The target was the DUF4376 domain-containing protein from Sphingobium baderi.

Target sequence: MDDLSLWRLVDGELVVCEAEPDPAKDWMNVKIDLDATLAGGFPSQYGPVDLRPGAKQVMMMAVALGQGIDLILLDNSIVTLTASELSDLMNAAFAWEQAQIMATQALRPQ

Starting nanobody, numbered sequentially along the chain: QVQLVESGGGLVQAGGSLRLSCAASGSILSDYFTGWYRQAPGKQRELVAAIMVFGTTYYADSVKGRFTLSRDNAKNTVYLQMNSLKPEDTAVYYCNVPAGDRYWGQGTQVTVSS

Folding the sequences together gives this model.
């Protein structure tokens, strides 16, 4: 337990008490979860696709050149994709990424 | 695409409880932000509660302290425990995930009588 100030004894047992609401801290935790979600990659039919800028750039270049690639996924598996398969994957990945970001905005405090 | 089925609605007296279920097929719910939404007649659909991939939860002010989300990864199901129900909680409840194309199911009706 990283924050021991939240513990107290109740009937002889240690329990975690709810922290006081803090909308700015709550929003920070939401953003941290979103960042971790995106870092875990797009959950594609092939496995978790890396969406970090460098990985995106490699995929975008391959699609632009009309070339297939051997794609290393975040679970270290390798999938061989044609240019067409890679283009479809990239479209799905960007749609998924945008959907996560936009859904999370509904949680923003006013 | 993620296919979701809502269940657990019904008619309950004010102060009562219901547990809603959101079960998925074809995809693992713990990979997705999962939201519970409700829509009362003549009103816009509103986000009521959400559980994020790494377990962060959100509750709308109108339900905070009364509604509790949980997730059972073994059953690929998200639950909404609804306690201390009020007539204003009457609505069709939907679960949904942000998966590009958004699919709204039939939902599950919750009716709270005074």
């Amino acid at each position: 337990m990283d924050d021991l100030s939240l513990w107290r004894l109740v009937d002889g047992e240690l329990v975690v008490c709810e922290a006081e609401p803090d909308p700015a801290k709550d929003w920070m935790n939401v953003k941290i979860d979103l960042d971790a979600t995106l870092a875990g990659g797009f959950p594609s039919q092939y496995g978790p696709v890396d969406l970090r800028p460098g990985a995106k750039q490699v995929m975008m270049m391959a699609v632009a050149l009309g070339q297939g690639i051997d794609l290393i996924l975040l679970d270290n598996s390798i999938v061989t994709l044609t240019a067409s398969e890679l283009s479809d994957l990239m479209n799905a990945a960007f749609a998924w990424e945008q959907a996560q970001i936009m859904a999370t905005q509904a949680l923003r405090p006013q | 695409q993620v296919q979701l089925v809502e269940s657990g609605g019904g008619l309950v007296q004010a102060g009562g409880s219901l547990r809603l279920s959101c079960a998925a097929s074809g995809s693992i719910l713990s990979d997705y932000f999962t939201g519970w939404y409700r829509q009362a007649p003549g009103k816009q659909r509103e986000l009521v509660a959400a559980i994020m991939v790494f377990g962060t939860t959100y509750y709308a002010d109108s339900v905070k302290g009364r509604f509790t989300l949980s997730r059972d990864n073994a059953k690929n199901t998200v639950y909404l425990q609804m306690n201390s129900l009020k007539p204003e909680d009457t609505a069709v409840y939907y679960c949904n995930v942000p998966a590009g194309d958004r699919y709204w199911g039939q939902g599950t009706q919750v009716t709270v009588s005074s």

All structures and binding outcomes here were computational predictions, and none was measured experimentally.

The first variant made V53Y in CDR2 and G100E in CDR3, and was predicted to bind far worse than the starting nanobody. V53 had rested against target T37, while binder G100 had only grazed target A95 and A99. The variant could not be placed reliably on the target. A bulky ring beside T37 or a new charge near the alanines may have been hard to accommodate. The starting design remained the running best.

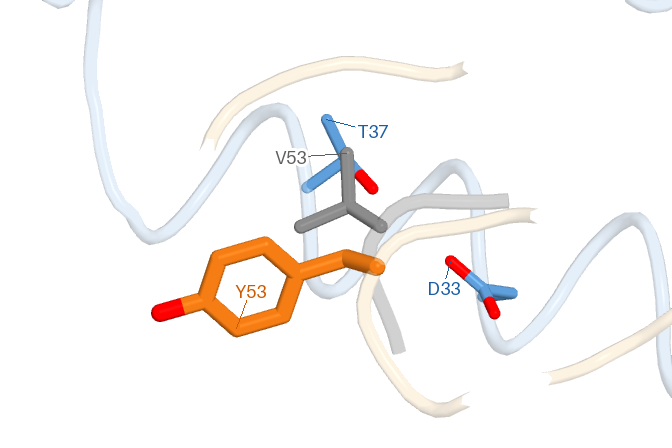
V53Y near target D33 and T37, with the variant overlaid on the earlier pose, the old side chain gray, the new one orange and target residues blue. Each close-up shows one of several predicted models, with close polar atoms joined by dashes; some don't hold up in repeat predictions, and the text doesn't count them.

Combining T56I in CDR2 with P98A and A99R in CDR3 was predicted to diminish binding sharply. T56 had touched target V30 and hydrogen-bonded to target D33, including through the backbone. P98 had lain against target A99, Q100 and A103, with a backbone hydrogen bond to Q100, while the binder's own A99 made little contact. No dependable pose emerged. Isoleucine lacks threonine's hydroxyl, one plausible cost, though the three substitutions could not be separated.

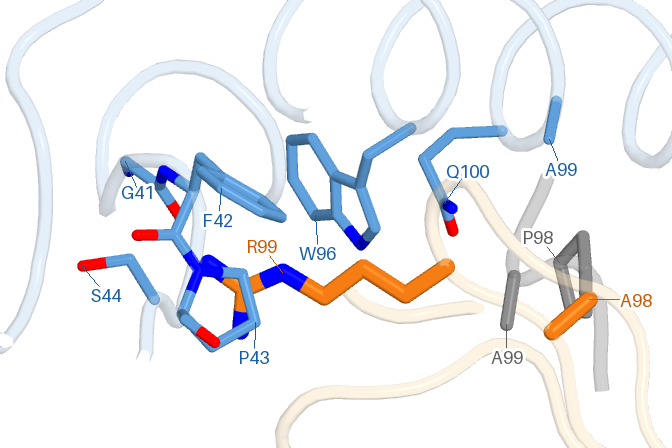
P98A and A99R near target W96, A99 and Q100, with the variant overlaid on the earlier pose.

With F54S and T56K, both in CDR2, the nanobody was expected to be a much weaker binder. F54 had covered target D33, A36 and T37 and shared a backbone hydrogen bond with D33. Serine would cover little of that surface, and lysine, although opposite in charge to D33, may be too long to reproduce threonine's close hydrogen bonding. The model found no convincing placement.

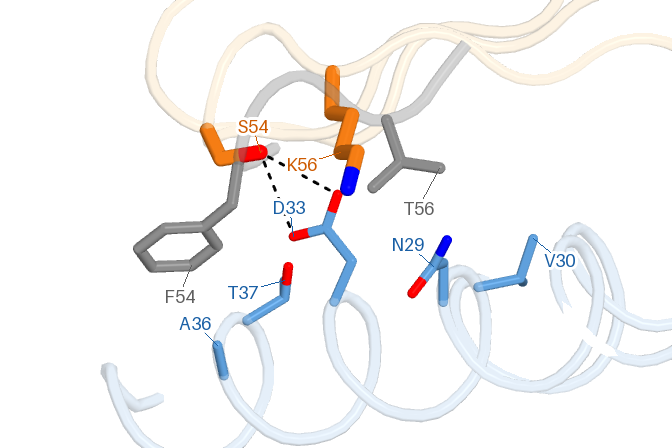
F54S and T56K near target V30, D33, A36 and T37.

D31F in CDR1 together with F54R in CDR2 improved predicted binding. Where D31 had only brushed target P43, F31 packed against it and gained a backbone hydrogen bond with target W96. R54 kept the backbone bond to target D33 and the packing on D33 and A36, but gave up T37. Elsewhere, binder Y32 settled against target W96, M52 reached target T104, and F33 gained a backbone bond to target Q100 as P98 lost its own. The closer engagement of CDR1 may explain the gain, though neither substitution was tested alone. This became the running best.

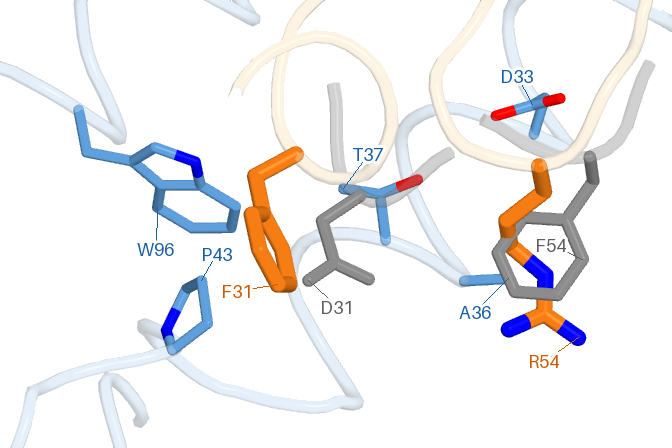
D31F and F54R with target D33, A36, T37, P43 and W96.

The CDR2 pair G55Y and Y58R greatly underperformed the running best in silico. G55 had formed a backbone hydrogen bond with target D33, and Y58 had leaned on target L107. The variant's position on the target was uncertain. Glycine permits backbone shapes that other residues resist, so tyrosine may have distorted the loop, and arginine offered the leucine a charged group in place of an aromatic face.

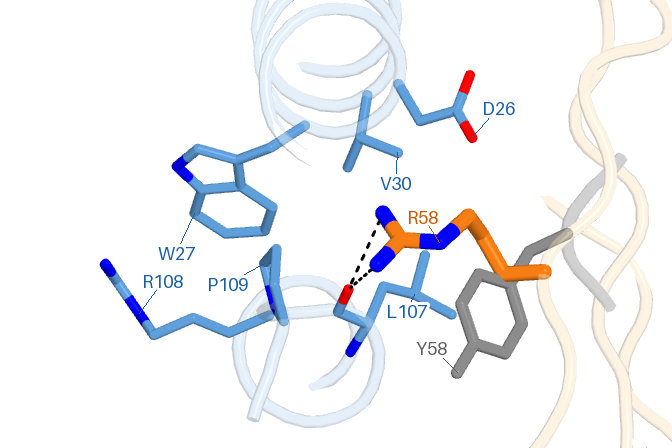
Y58R near target D26, V30, L107 and R108.

Three adjacent CDR2 substitutions, R54N, G55F and T56G, strongly reduced predicted binding. All three original residues had held target D33 through backbone hydrogen bonds, and T56 had also touched target N29 and V30. The nanobody moved to a different pose, in which N54 grazed target Q98, F55 lay against target P53, K56 and M60, and G56 had no consistent partner. The new hydrophobic contacts apparently did not make up for losing the grip on D33.

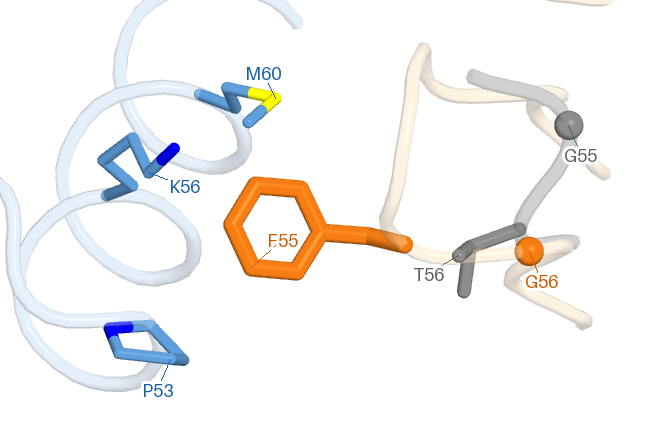
G55F and T56G with target P53, K56 and M60, the old binder overlaid on the new pose.

A variant carrying R54M in CDR2 and P98I in CDR3 was predicted to bind much worse. R54 had sat on target D33 and A36, and P98 on target A99 and A103. No reliable complex was obtained. Methionine removed a polar group near the aspartate, and branched isoleucine may have crowded the two alanines, where a compact ring had fitted.

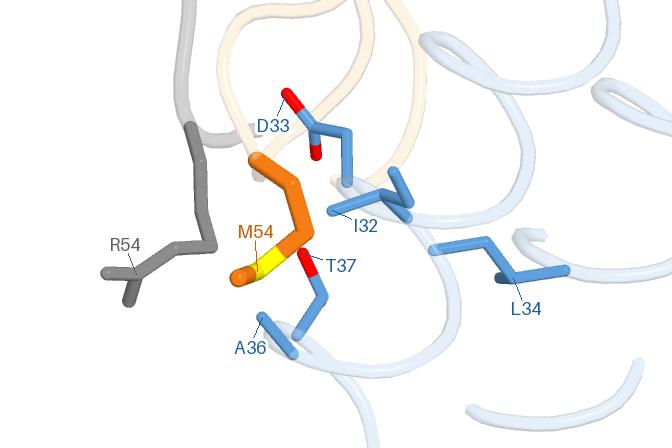
R54M near target D33, A36 and T37, with the variant overlaid on the earlier pose.

M52R with V53Q in CDR2 was also expected to give a far weaker binder. M52 had nestled among target V30, D33, L34 and T104, with V53 beside it on target T37. The variant did not dock convincingly. Placing arginine in this largely nonpolar patch would probably mean stripping water from its charge, and glutamine replaced a compact hydrophobic contact with a flexible polar one.

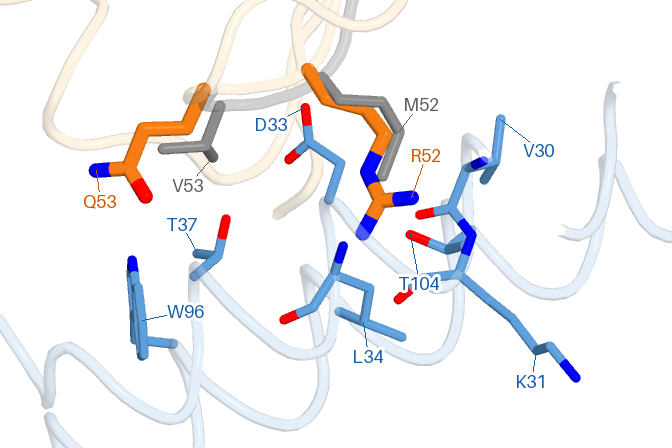
M52R and V53Q near target V30, D33, L34 and T37, with the variant overlaid on the earlier pose.

F31D and Y32F in CDR1, joined by P98L in CDR3, were predicted to diminish binding greatly. F31 had engaged target P43 and W96, Y32 had packed on W96, and P98 had touched target A99 and A103. The pose became unreliable. Position 31 returned to the aspartate that had made little contact before, position 32 lost a hydroxyl, and position 98 grew bulkier. Any of these could have contributed.

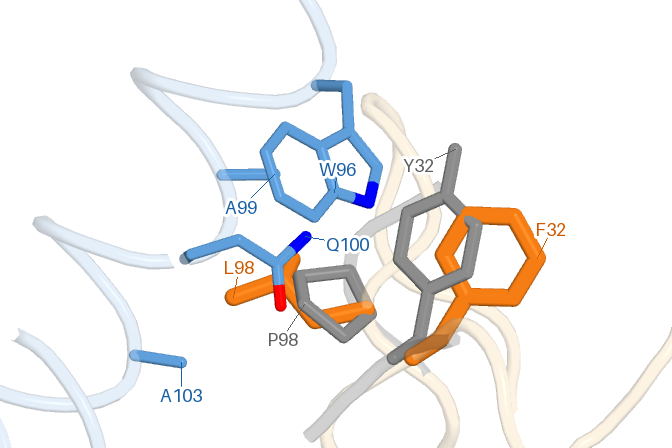
Y32F and P98L near target W96, A99, Q100 and A103.

Predicted binding fell steeply with F31S, R54V and P98N, one substitution in each CDR. No trustworthy pose was available to compare with the old contacts. Serine may have been too small to cover target P43, valine lacked arginine's reach and polarity along target D33 and A36, and asparagine brought an amide up to the nonpolar target A99 and A103. The D31F/F54R design remained the running best.

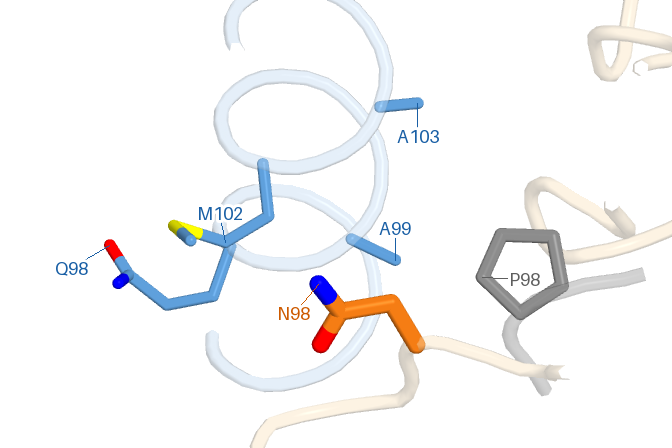
P98N near target Q98, A99, M102 and A103.

I28T in CDR1, with M52L and V53P in CDR2, outperformed the running best in silico. Position 28 had no stable contact before or after. L52 kept target V30 and D33 but no longer reached L34 or T104, and binder F33 picked up T104. P53 sat on target T37 as valine had. The contacts alone did not explain the gain, although proline and the less flexible leucine may have helped hold CDR2 in its binding shape. All three substitutions were carried forward.

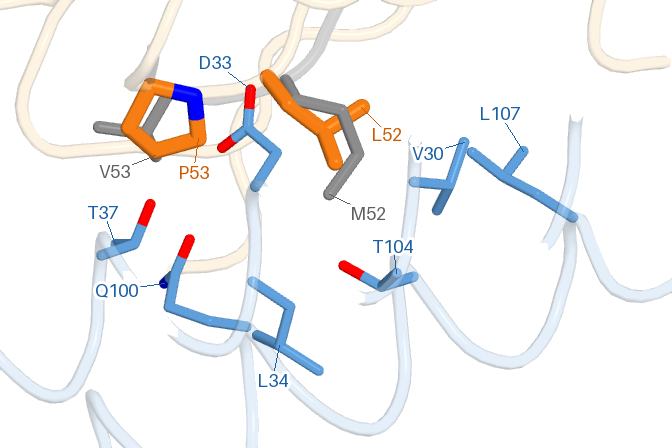
M52L and V53P with target V30, D33, L34, T37 and T104.

The CDR1 substitutions F31N and Y32N were predicted to boost binding. N31 retained both the packing on target P43 and the backbone hydrogen bond with target W96, so neither required an aromatic ring. N32 exchanged tyrosine's packing on W96 for hydrogen bonds to target W96 and Q100. An asparagine amide can both donate and accept such bonds, which plausibly suited these two partners. The pair entered the running best.

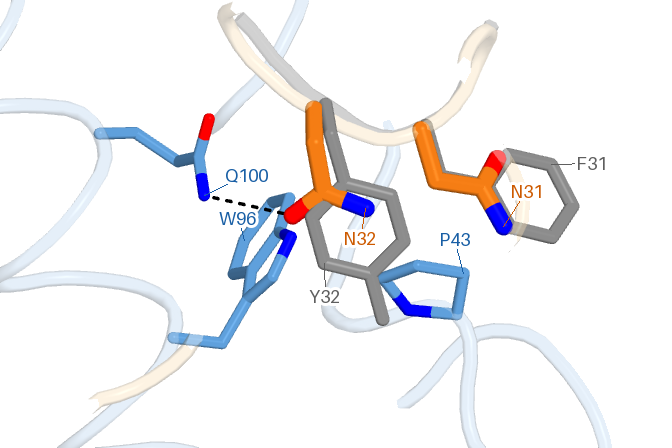
F31N and Y32N with target P43, W96 and Q100.

L52N and T56L in CDR2 gave a nanobody predicted to bind far worse. L52 had packed on target V30 and D33, while T56 had touched N29 and V30 and hydrogen-bonded to D33. The variant had no well-defined placement. The pair reversed the local chemistry, putting a polar group at a hydrophobic contact and a hydrocarbon where a hydroxyl had served the aspartate.

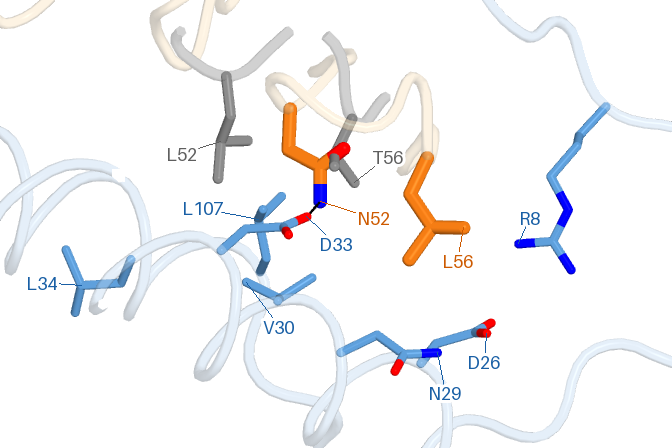
L52N and T56L near target N29, V30, D33 and L34.

For R54T with G55L in CDR2, predicted binding was much reduced. Both original residues had shared backbone hydrogen bonds with target D33, and R54 had also lain across target A36. No credible pose was found. As with tyrosine and phenylalanine earlier, adding a side chain at 55 may have disturbed the turn, though the branched threonine could also have been responsible.

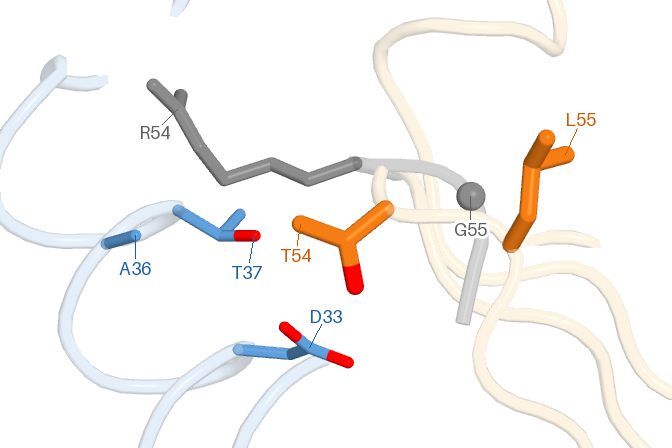
R54T and G55L near target D33, A36 and T37.

R54Q and Y58W in CDR2, combined with P98A in CDR3, were expected to make a stronger binder. Q54 preserved arginine's contacts with target D33 and A36 and added a hydrogen bond to target T37. W58 stayed on target L107, presenting a broader ring. Binder A98 lost target A103 but kept A99 and restored the backbone hydrogen bond to target Q100. The added hydrogen bonds were a likely source of the gain. P98A had also appeared in an earlier, poorly performing variant, which suggested that its companions there, T56I and A99R, had been the problem. This variant became the running best.

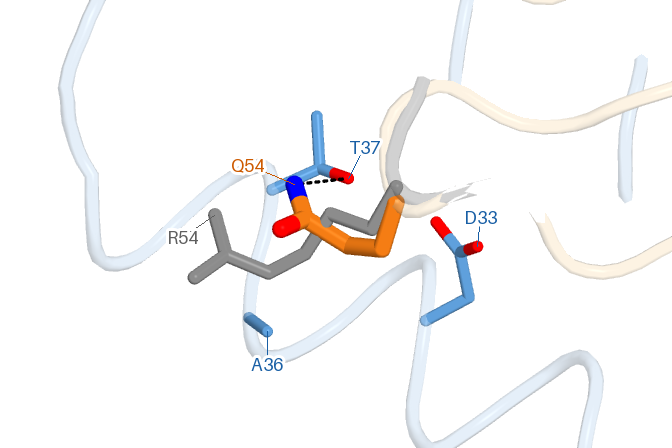
R54Q with target D33, A36 and T37.

L52H in CDR2 with G100F in CDR3 underperformed in silico by a wide margin. H52 still packed on target V30 and D33 and even hydrogen-bonded to target T104. However, binder F33 lost T104, and A98 lost its backbone bond to target Q100. Binder G100 had skimmed target A95, W96 and A99, whereas F100 found no lasting contact. The new hydrogen bond seemed to be outweighed by disruption of its neighbours or of CDR3.

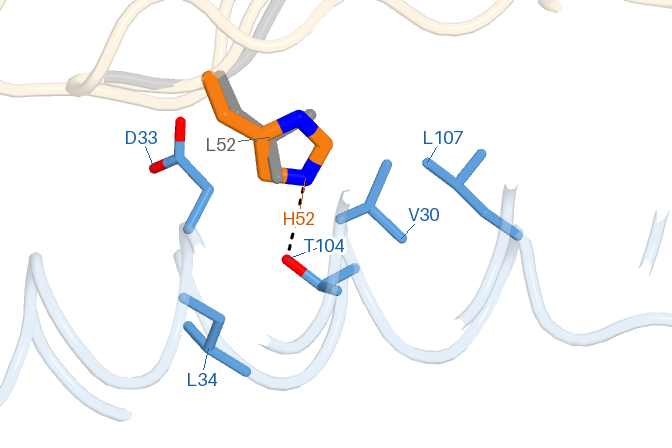
L52H with target V30, D33, L34 and T104.

F33Y in CDR1 and L52K in CDR2 were predicted to diminish binding severely. F33 had packed on target A103, T104 and L107 and made a backbone hydrogen bond with target Q100, while L52 had covered target V30 and D33. The complex could not be modelled with confidence. Both substitutions pushed polar groups toward largely nonpolar surface, which may have been costly, and the running best stayed unchanged.

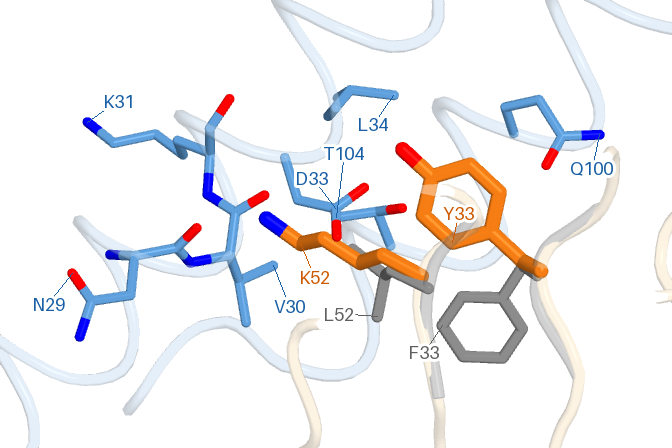
F33Y and L52K near target V30, D33, Q100 and T104, with the variant overlaid on the earlier pose.

The best design overall carried I28T, D31N, Y32N, M52L, V53P, F54Q, Y58W and P98A. It had a confidently modelled interface and was predicted to bind far better than the starting nanobody.

Final sequence: QVQLVESGGGLVQAGGSLRLSCAASGSTLSNNFTGWYRQAPGKQRELVAAILPQGTTWYADSVKGRFTLSRDNAKNTVYLQMNSLKPEDTAVYYCNVAAGDRYWGQGTQVTVSS

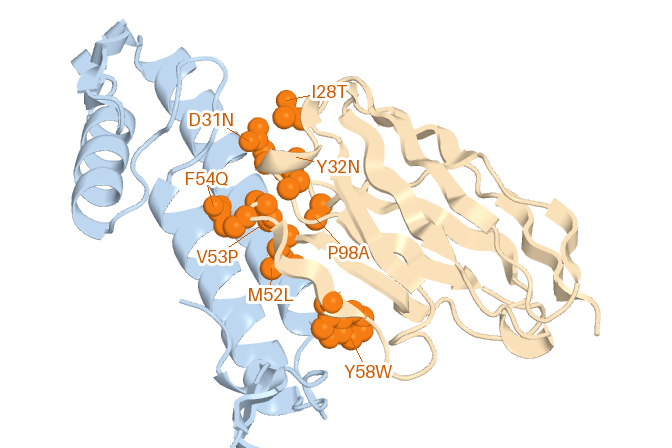
The final complex, with the target pale blue, the binder pale orange and side chains that differ from the start shown as orange spheres.

The predictions favored a binder that gripped target D33 with backbone hydrogen bonds from CDR2 positions 54 to 56. That meant retaining G55 and the hydroxyl of T56, with a long polar side chain at 54, where glutamine also reached target T37. Beside these, they favored compact nonpolar residues: L52 against target V30 and P53 against T37.

On the other target helix, they favored binder F33 over target A103, T104 and L107, with binder A50 and an aromatic residue at 58 also covering L107. Asparagines at binder positions 31 and 32 suited target P43, W96 and Q100, and a small alanine at 98 fitted against target A99 while hydrogen-bonding through the backbone to Q100. Framework K64 added a salt bridge to target D26, though it was never varied.

The predictions disfavored variants with polar or charged residues at binder position 52, any replacement of G55 or T56, or larger side chains at 98 to 100. Every variant combined several substitutions, so these preferences were inferred from recurring patterns rather than from single changes.